Interviewer: The target is a RidA family protein, with this sequence: MIKRHRKHRIMHGAVEHNGVLYVGGHAADDISLGMKEQTRQICGKLDKLLAELDSDKSRILSARIYLSDMTRKEEMNEAWLEWIDGDDLPSRATIGGVDLGDPRRLIEVVIIAAKA

The starting binder is an antibody Fv, numbered sequentially along each chain: VH: DVQLQESGPSLVKPSQTLSLTCSVTGDFDTSGAWSWIRKFPGNRLEYMGFVNGSGSAYYNPSLKSRISITRDTSKNQYYLDLNSVTTEDTATYYCANGVTEYWGQGTLVTVSA VL: DIVLTQSPATLSVTPGNSVSLSCRASQSVDEDLHWYQQKSHESPRLLIKYASDRDSGIPSRFSGSGSGTDFTLSINSVETEDFGMYFCQQDDSFPDTFGGGTKLEIK

A model of the two together, with the target as the first chain:
Amino acid sequence: MIKRHRKHRIMHGAVEHNGVLYVGGHAADDISLGMKEQTRQICGKLDKLLAELDSDKSRILSARIYLSDMTRKEEMNEAWLEWIDGDDLPSRATIGGVDLGDPRRLIEVVIIAAKA
Amino acid sequence: DVQLQESGPSLVKPSQTLSLTCSVTGDFDTSGAWSWIRKFPGNRLEYMGFVNGSGSAYYNPSLKSRISITRDTSKNQYYLDLNSVTTEDTATYYCANGVTEYWGQGTLVTVSA
Amino acid sequence: DIVLTQSPATLSVTPGNSVSLSCRASQSVDEDLHWYQQKSHESPRLLIKYASDRDSGIPSRFSGSGSGTDFTLSINSVETEDFGMYFCQQDDSFPDTFGGGTKLEIK
Repeated sequence: MIKRHRKHRIMHGAVEHNGVLYVGGHAADDISLGMKEQTRQICGKLDKLLAELDSDKSRILSARIYLSDMTRKEEMNEAWLEWIDGDDLPSRATIGGVDLGDPRRLIEVVIIAAKA
Repeated sequence: DVQLQESGPSLVKPSQTLSLTCSVTGDFDTSGAWSWIRKFPGNRLEYMGFVNGSGSAYYNPSLKSRISITRDTSKNQYYLDLNSVTTEDTATYYCANGVTEYWGQGTLVTVSA
Repeated sequence: DIVLTQSPATLSVTPGNSVSLSCRASQSVDEDLHWYQQKSHESPRLLIKYASDRDSGIPSRFSGSGSGTDFTLSINSVETEDFGMYFCQQDDSFPDTFGGGTKLEIK
């Protein structure tokens, strides 16, 4: 059965099927911040969403990280590694040079996670 | 339909623990997130925290050292414990589902010597 | 914490007229902004979820709009049962936070 969560105008924040959560893209609340802080905000928003849907960051299966500027990847990695333990790292791809709509938006993250 | 009812003492002395129960009845839903929210005199609302279907709880940092939210799935009950209360904890306490579509009636708790 | 600022604090209106209530967030909350009505001695009642999605059973005279930081609740042709307190809430970032409320009262 497909369940849809956090209905927005053109998408749902997460869609659930067969115990798997397909989470929509997340960006920081305050895009005036640097890459490390925007990443931290995204991680916090993902923590909240996963908790509400009976999951957690150790259950993330896949992450796609979109950066407007690949030269800032290590700043993102620092925040990422503060957030997830090495034994729990998901599969991951980082794609740079992406137009995220606003030049201040440095990062957007898309994840797939398993429910508990 | 889901119905929520708060129960517990209406008067608690300073330094004691405030303990409330939310009883949930209705068709079905033990897997969702269940929240506690309080309304202070003067109409200020504060989100206190929630517990999810796995029993993991998440607390407002302003309350983190004093608050415990737990559940008993066999009874469809959700519990709030707030330690070391002061008169500033006087409020109407509500339980709600995590999306806040359903709220209990609220229970006024007064903290007074 | 994300601060939600509601304005005006009090809004006086003659029944039949239309009003708009404002909620502004200190940071973007995307569309994760909800509106509640609370009448005296009652629990909050969800009106609008996710900025613009009217909850089941809510009259069509209520509508919501906005995204990011600026949100509006509109009440078209206010009825006497609409007087009371209105709150916005964000659940984009933990902890959830509420606005200070707008009191809608008869002029």

Designer: All structures and binding effects here are computed predictions, and none comes from an experiment.

Interviewer: What does light-chain F94L do?

Designer: It is expected to help, so this mutant becomes the parent, the design that further edits build on. Leucine rests against target K48 as phenylalanine does, and the backbone of light-chain D91 gains a hydrogen bond to that lysine. The smaller side chain may let the loop settle more closely around it.

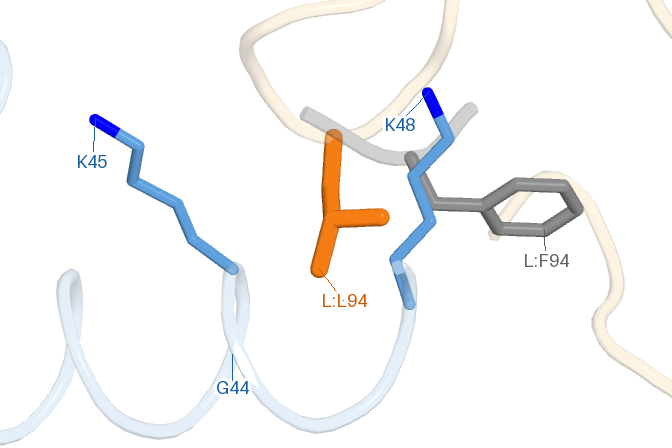
Light-chain F94L, with the old side chain in gray, the new one in orange, and target G44, K45 and K48 in blue. Throughout, dashed lines are the polar contacts of just the one model drawn; the discussion ignores those that don't recur across predictions.

Interviewer: How does heavy-chain F50R compare with that parent?

Designer: Predicted affinity falls sharply. Phenylalanine lies against target A51 and E52, on a helix. Arginine forms a salt bridge with E52, but also brings positive charge close to target K48. That repulsion and the loss of aromatic packing probably outweigh the new ion pair.

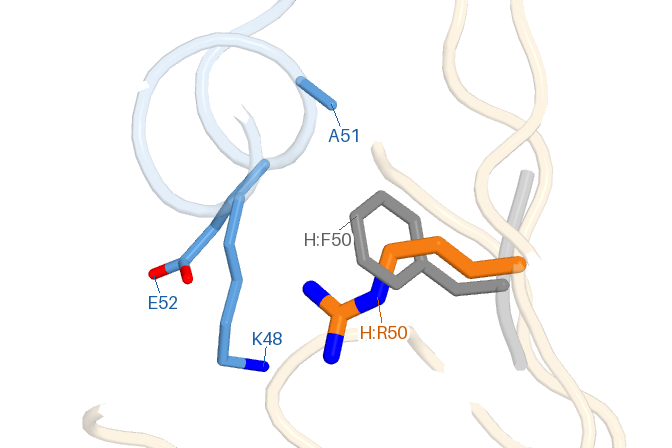
Heavy-chain F50R beside target K48, A51 and E52.

Interviewer: What about light-chain D91S?

Designer: Computed binding goes far down. The aspartate makes a salt bridge with target R6, while its backbone hydrogen-bonds to target R6 and K48. The mutant cannot be placed reliably, so its contacts are unknown, but losing the charge that pairs with R6 is a plausible cause.

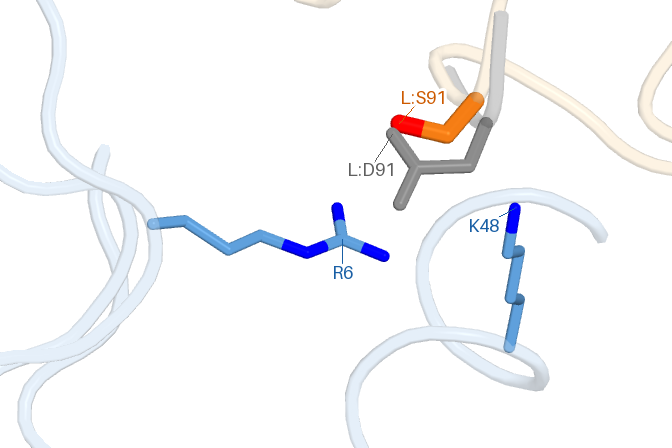
Light-chain D91S with target R6 and K48.

Interviewer: And light-chain D32E, which lengthens an acidic side chain?

Designer: Predicted binding is reduced. Glutamate keeps the salt bridge to target R6 and the hydrogen bond to target H8. Nearby, light-chain D53 gains contact with target K7, but light-chain E31 loses its packing against target R9, and light-chain D91 its backbone hydrogen bond to R6. The extra length seems to shift the neighbors.

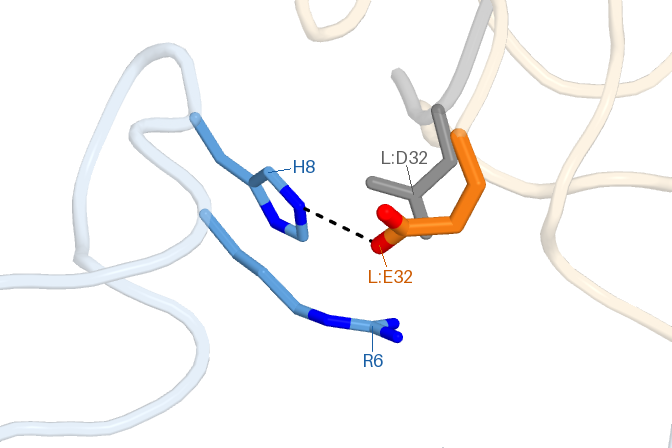
Light-chain D32E next to target R6 and H8.

Interviewer: What happens with light-chain S93T?

Designer: It is expected to hurt badly. Serine hydrogen-bonds to target D29, whereas the threonine mutant has no dependable bound structure. Threonine still offers a hydroxyl, so its branched shape may be what suits this loop poorly, though there are no contacts to confirm that.

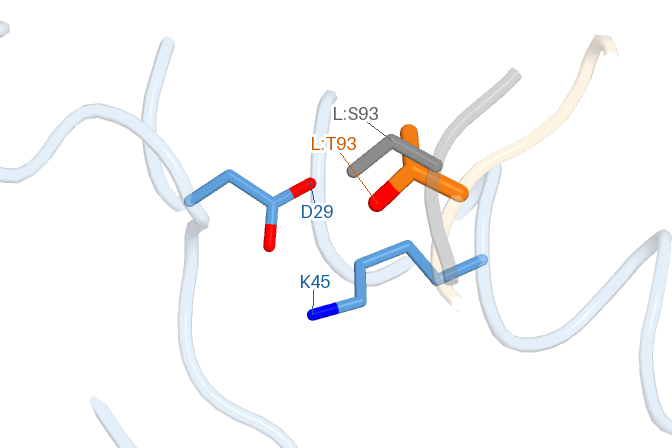
Light-chain S93T laid onto the parent's pose, with target D29 and K45.

Interviewer: How does light-chain D91E fare?

Designer: Predicted affinity falls. Glutamate retains the salt bridge with target R6 and the backbone hydrogen bond to target K48, and like aspartate it sits near the negative target E52. The backbone hydrogen bond to R6 disappears, which suggests that length matters here as well as charge.

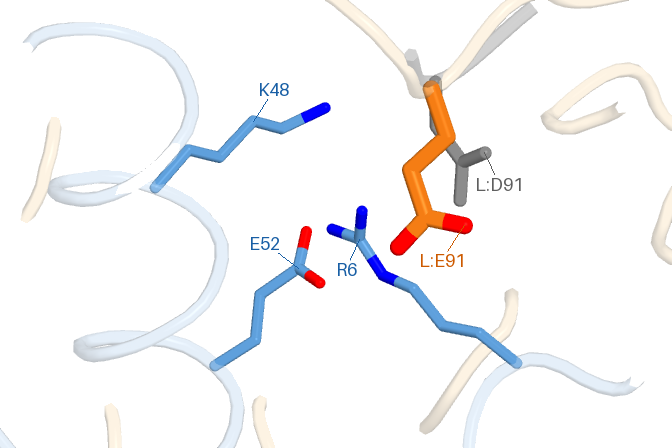
Light-chain D91E among target R6, K48 and E52.

Interviewer: What is the prediction for heavy-chain F50K?

Designer: Computed binding goes down steeply. Like arginine, lysine trades the ring's packing against target A51 and E52 for a salt bridge to E52 and a like charge near target K48. Both mutants suggest that a new charge has to suit all its neighbors, beyond the one it pairs with.

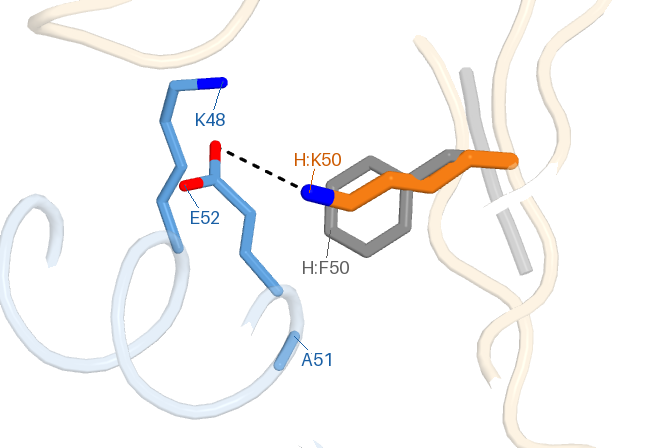
Heavy-chain F50K with target K48, A51 and E52.

Interviewer: And light-chain D96Y?

Designer: Predicted binding is greatly reduced. The salt bridge from aspartate to target K48 gives way to a hydrogen bond from tyrosine to target E52, and light-chain D30 ends up near target D29, another acid. A neutral hydrogen bond is apparently a poor substitute for pairing with the lysine.

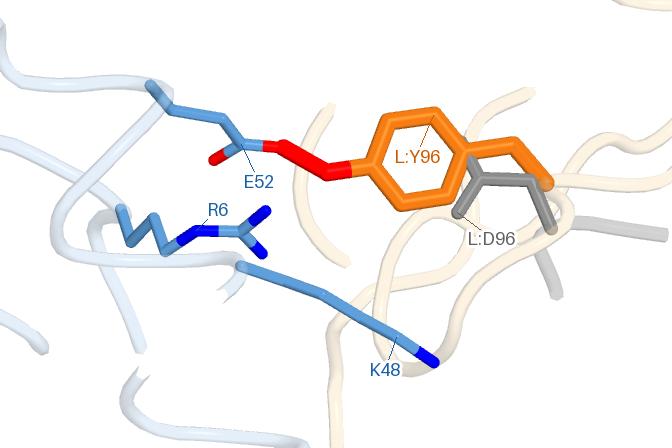
Light-chain D96Y alongside target R6, K48 and E52.

Interviewer: What comes of heavy-chain N52Y?

Designer: A large fall in predicted affinity. Asparagine hydrogen-bonds to the backbone of target A51 and nestles against both A51 and target D54. With tyrosine, the placement of the antibody is uncertain. The ring may be too large for a spot where a short amide reaches the target's backbone.

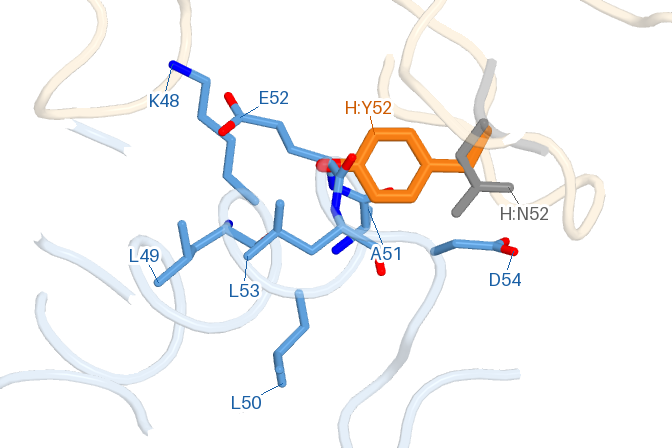
Heavy-chain N52Y overlaid on the parent's pose, with target residues K48 through D54.

Interviewer: Where does light-chain Y50T leave things?

Designer: Predicted binding is about unchanged, and the parent keeps its tyrosine. Threonine touches the same target loop residues, R6, K7 and H8, and adds a hydrogen bond to the K7 backbone. An aromatic ring therefore seems dispensable at this position.

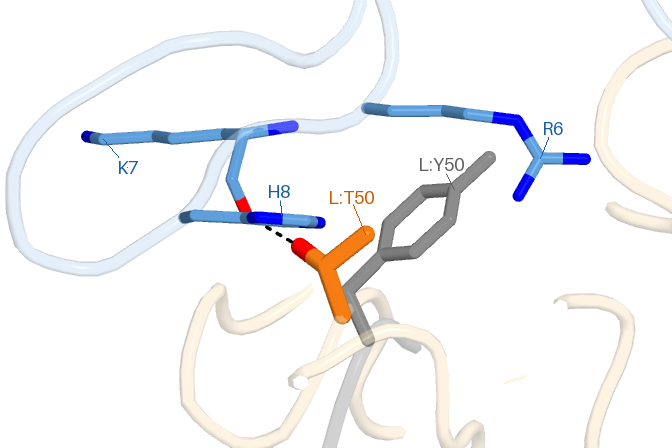
Light-chain Y50T against target R6, K7 and H8.

Interviewer: What does light-chain D92R do?

Designer: It is expected to hurt a great deal. Aspartate forms a salt bridge with target K45, although it also lies near the like charge of target D29. The arginine mutant yields no trustworthy complex. Reversing the charge presumably turns attraction to K45 into repulsion, and the added bulk may contribute.

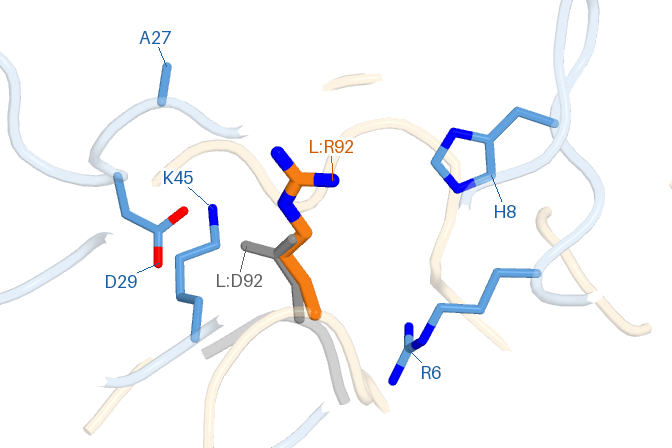
Light-chain D92R laid onto the parent's pose, with target R6, H8, A27, D29 and K45.

Interviewer: How about light-chain D91W?

Designer: Computed binding goes down heavily, and the binding arrangement is unresolved. Tryptophan cannot replace aspartate's salt bridge to target R6. Since small serine and large tryptophan both cost more than glutamate does, negative charge looks like the main requirement here.

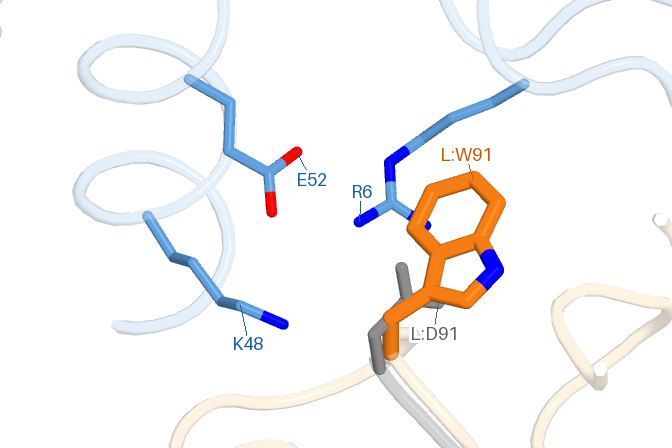
Light-chain D91W superimposed on the parent's pose, near target R6, K48 and E52.

Interviewer: What is the effect of light-chain L94Q?

Designer: Predicted affinity holds roughly level, so leucine stays. Leucine leans on target K48, while glutamine only grazes target G44 and K48. That the lighter contact costs so little suggests hydrophobic packing here is a minor contributor.

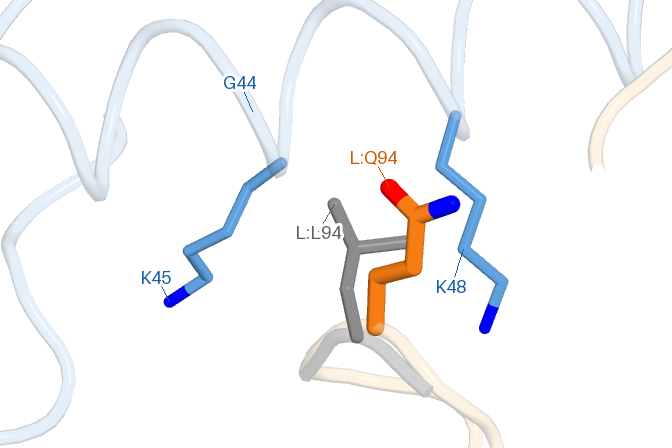
Light-chain L94Q with target G44, K45 and K48.

Interviewer: And light-chain S93F?

Designer: Predicted binding is reduced. The ring lies against target D29 but cannot make serine's hydrogen bond, and a carboxylate generally prefers a polar partner. The contacts do not explain why phenylalanine is tolerated better than threonine.

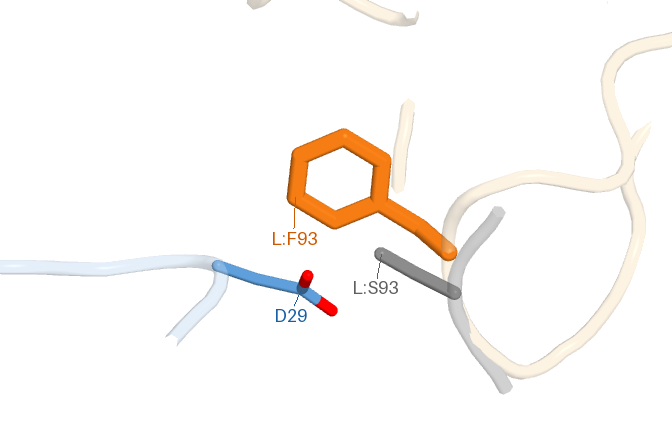
Light-chain S93F beside target D29.

Interviewer: How does light-chain Y50S turn out?

Designer: Computed binding goes down. Serine hydrogen-bonds to the backbone of target K7, as threonine does, but loses tyrosine's packing against target R6, K7 and H8. Threonine keeps that packing and breaks even, so covering this loop appears to be what counts.

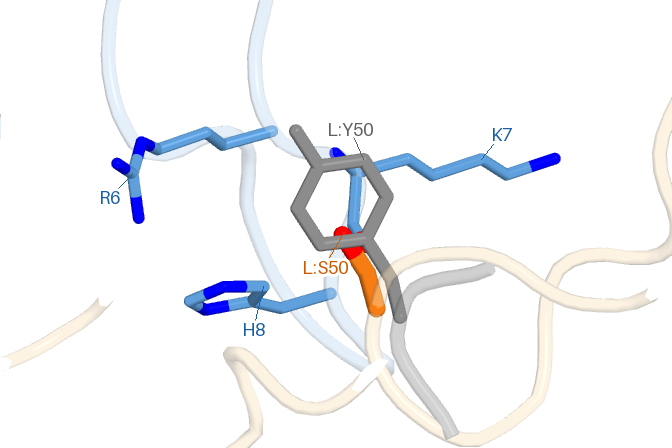
Light-chain Y50S with target R6, K7 and H8.

Interviewer: What about heavy-chain N52P?

Designer: Predicted affinity falls a long way. Proline still touches target A51, but has no donor for the hydrogen bond to its backbone, and the contact with target D54 is gone. Proline may also distort the antibody loop. The parent still carries only light-chain F94L.

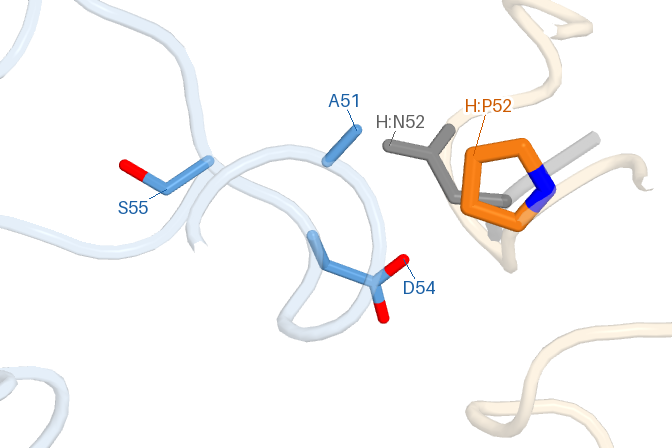
Heavy-chain N52P near target A51, D54 and S55.

Interviewer: What happens with light-chain D53N?

Designer: Predicted binding is improved, and the edit joins light-chain F94L in the parent. Aspartate only brushes target K7, forming no salt bridge despite their opposite charges. Asparagine hydrogen-bonds to the K7 backbone. Its amide can donate a hydrogen bond where a carboxylate cannot, which likely explains the gain.

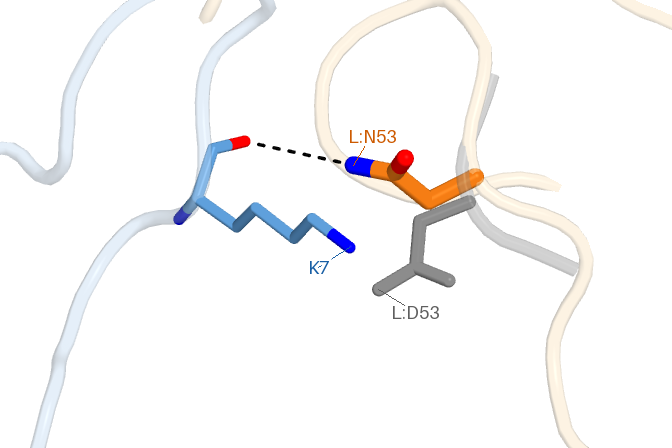
Light-chain D53N next to target K7.

Interviewer: And heavy-chain Y58T on that parent?

Designer: Computed binding goes up, and this edit is kept too. Tyrosine rests against target A51, which threonine hardly reaches. Elsewhere, the backbone of heavy-chain G53 gains a hydrogen bond to target D54, heavy-chain S54 loses one to the same residue, and light-chain Q27 gains one to target Q41. Removing the ring may let the antibody seat itself differently, making the benefit indirect.

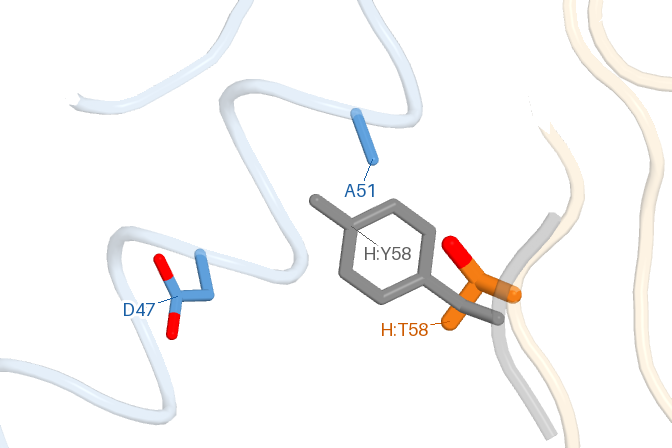
Heavy-chain Y58T with target D47 and A51.

Interviewer: Which design is best overall?

Designer: The one combining light-chain F94L/D53N with heavy-chain Y58T. Its predicted binding is greatly improved over the start, and its interface is modelled with confidence. Its sequence is: VH: DVQLQESGPSLVKPSQTLSLTCSVTGDFDTSGAWSWIRKFPGNRLEYMGFVNGSGSATYNPSLKSRISITRDTSKNQYYLDLNSVTTEDTATYYCANGVTEYWGQGTLVTVSA VL: DIVLTQSPATLSVTPGNSVSLSCRASQSVDEDLHWYQQKSHESPRLLIKYASNRDSGIPSRFSGSGSGTDFTLSINSVETEDFGMYFCQQDDSLPDTFGGGTKLEIK

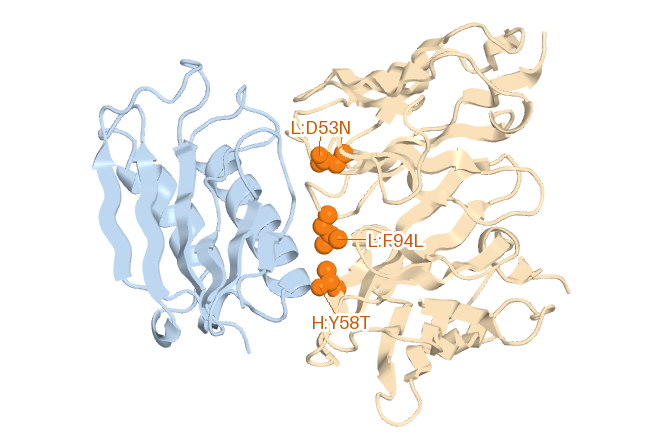
The whole final complex, with the target in pale blue, the binder in pale orange, and side chains that differ from the start as orange spheres.

Interviewer: What does this target want from a binder?

Designer: The predictions favor acidic light-chain residues facing the target's basic ones: light-chain D32 and D91 for target R6, light-chain D92 for target K45, and light-chain D96 for target K48. At light-chain positions 32 and 91, aspartate is preferred to the longer glutamate.

Around those charges, they favor compact hydrogen-bonding groups: heavy-chain N52 for the backbone of target A51, light-chain N53 for the backbone of target K7, and light-chain S93 for target D29. Packing comes from heavy-chain F50 against target A51 and E52, and from tyrosine or threonine at light-chain 50 against the target loop from R6 to H8. Leucine or glutamine at light-chain 94 and threonine at heavy-chain 58 suit the modelled interface better than the original rings.

The predictions argue against removing the paired acids, putting positive charge at heavy-chain 50 near target K48, or shrinking light-chain 50 until it loses its packing. They also disfavor tyrosine or proline at heavy-chain 52, and a branched or aromatic side chain at light-chain 93.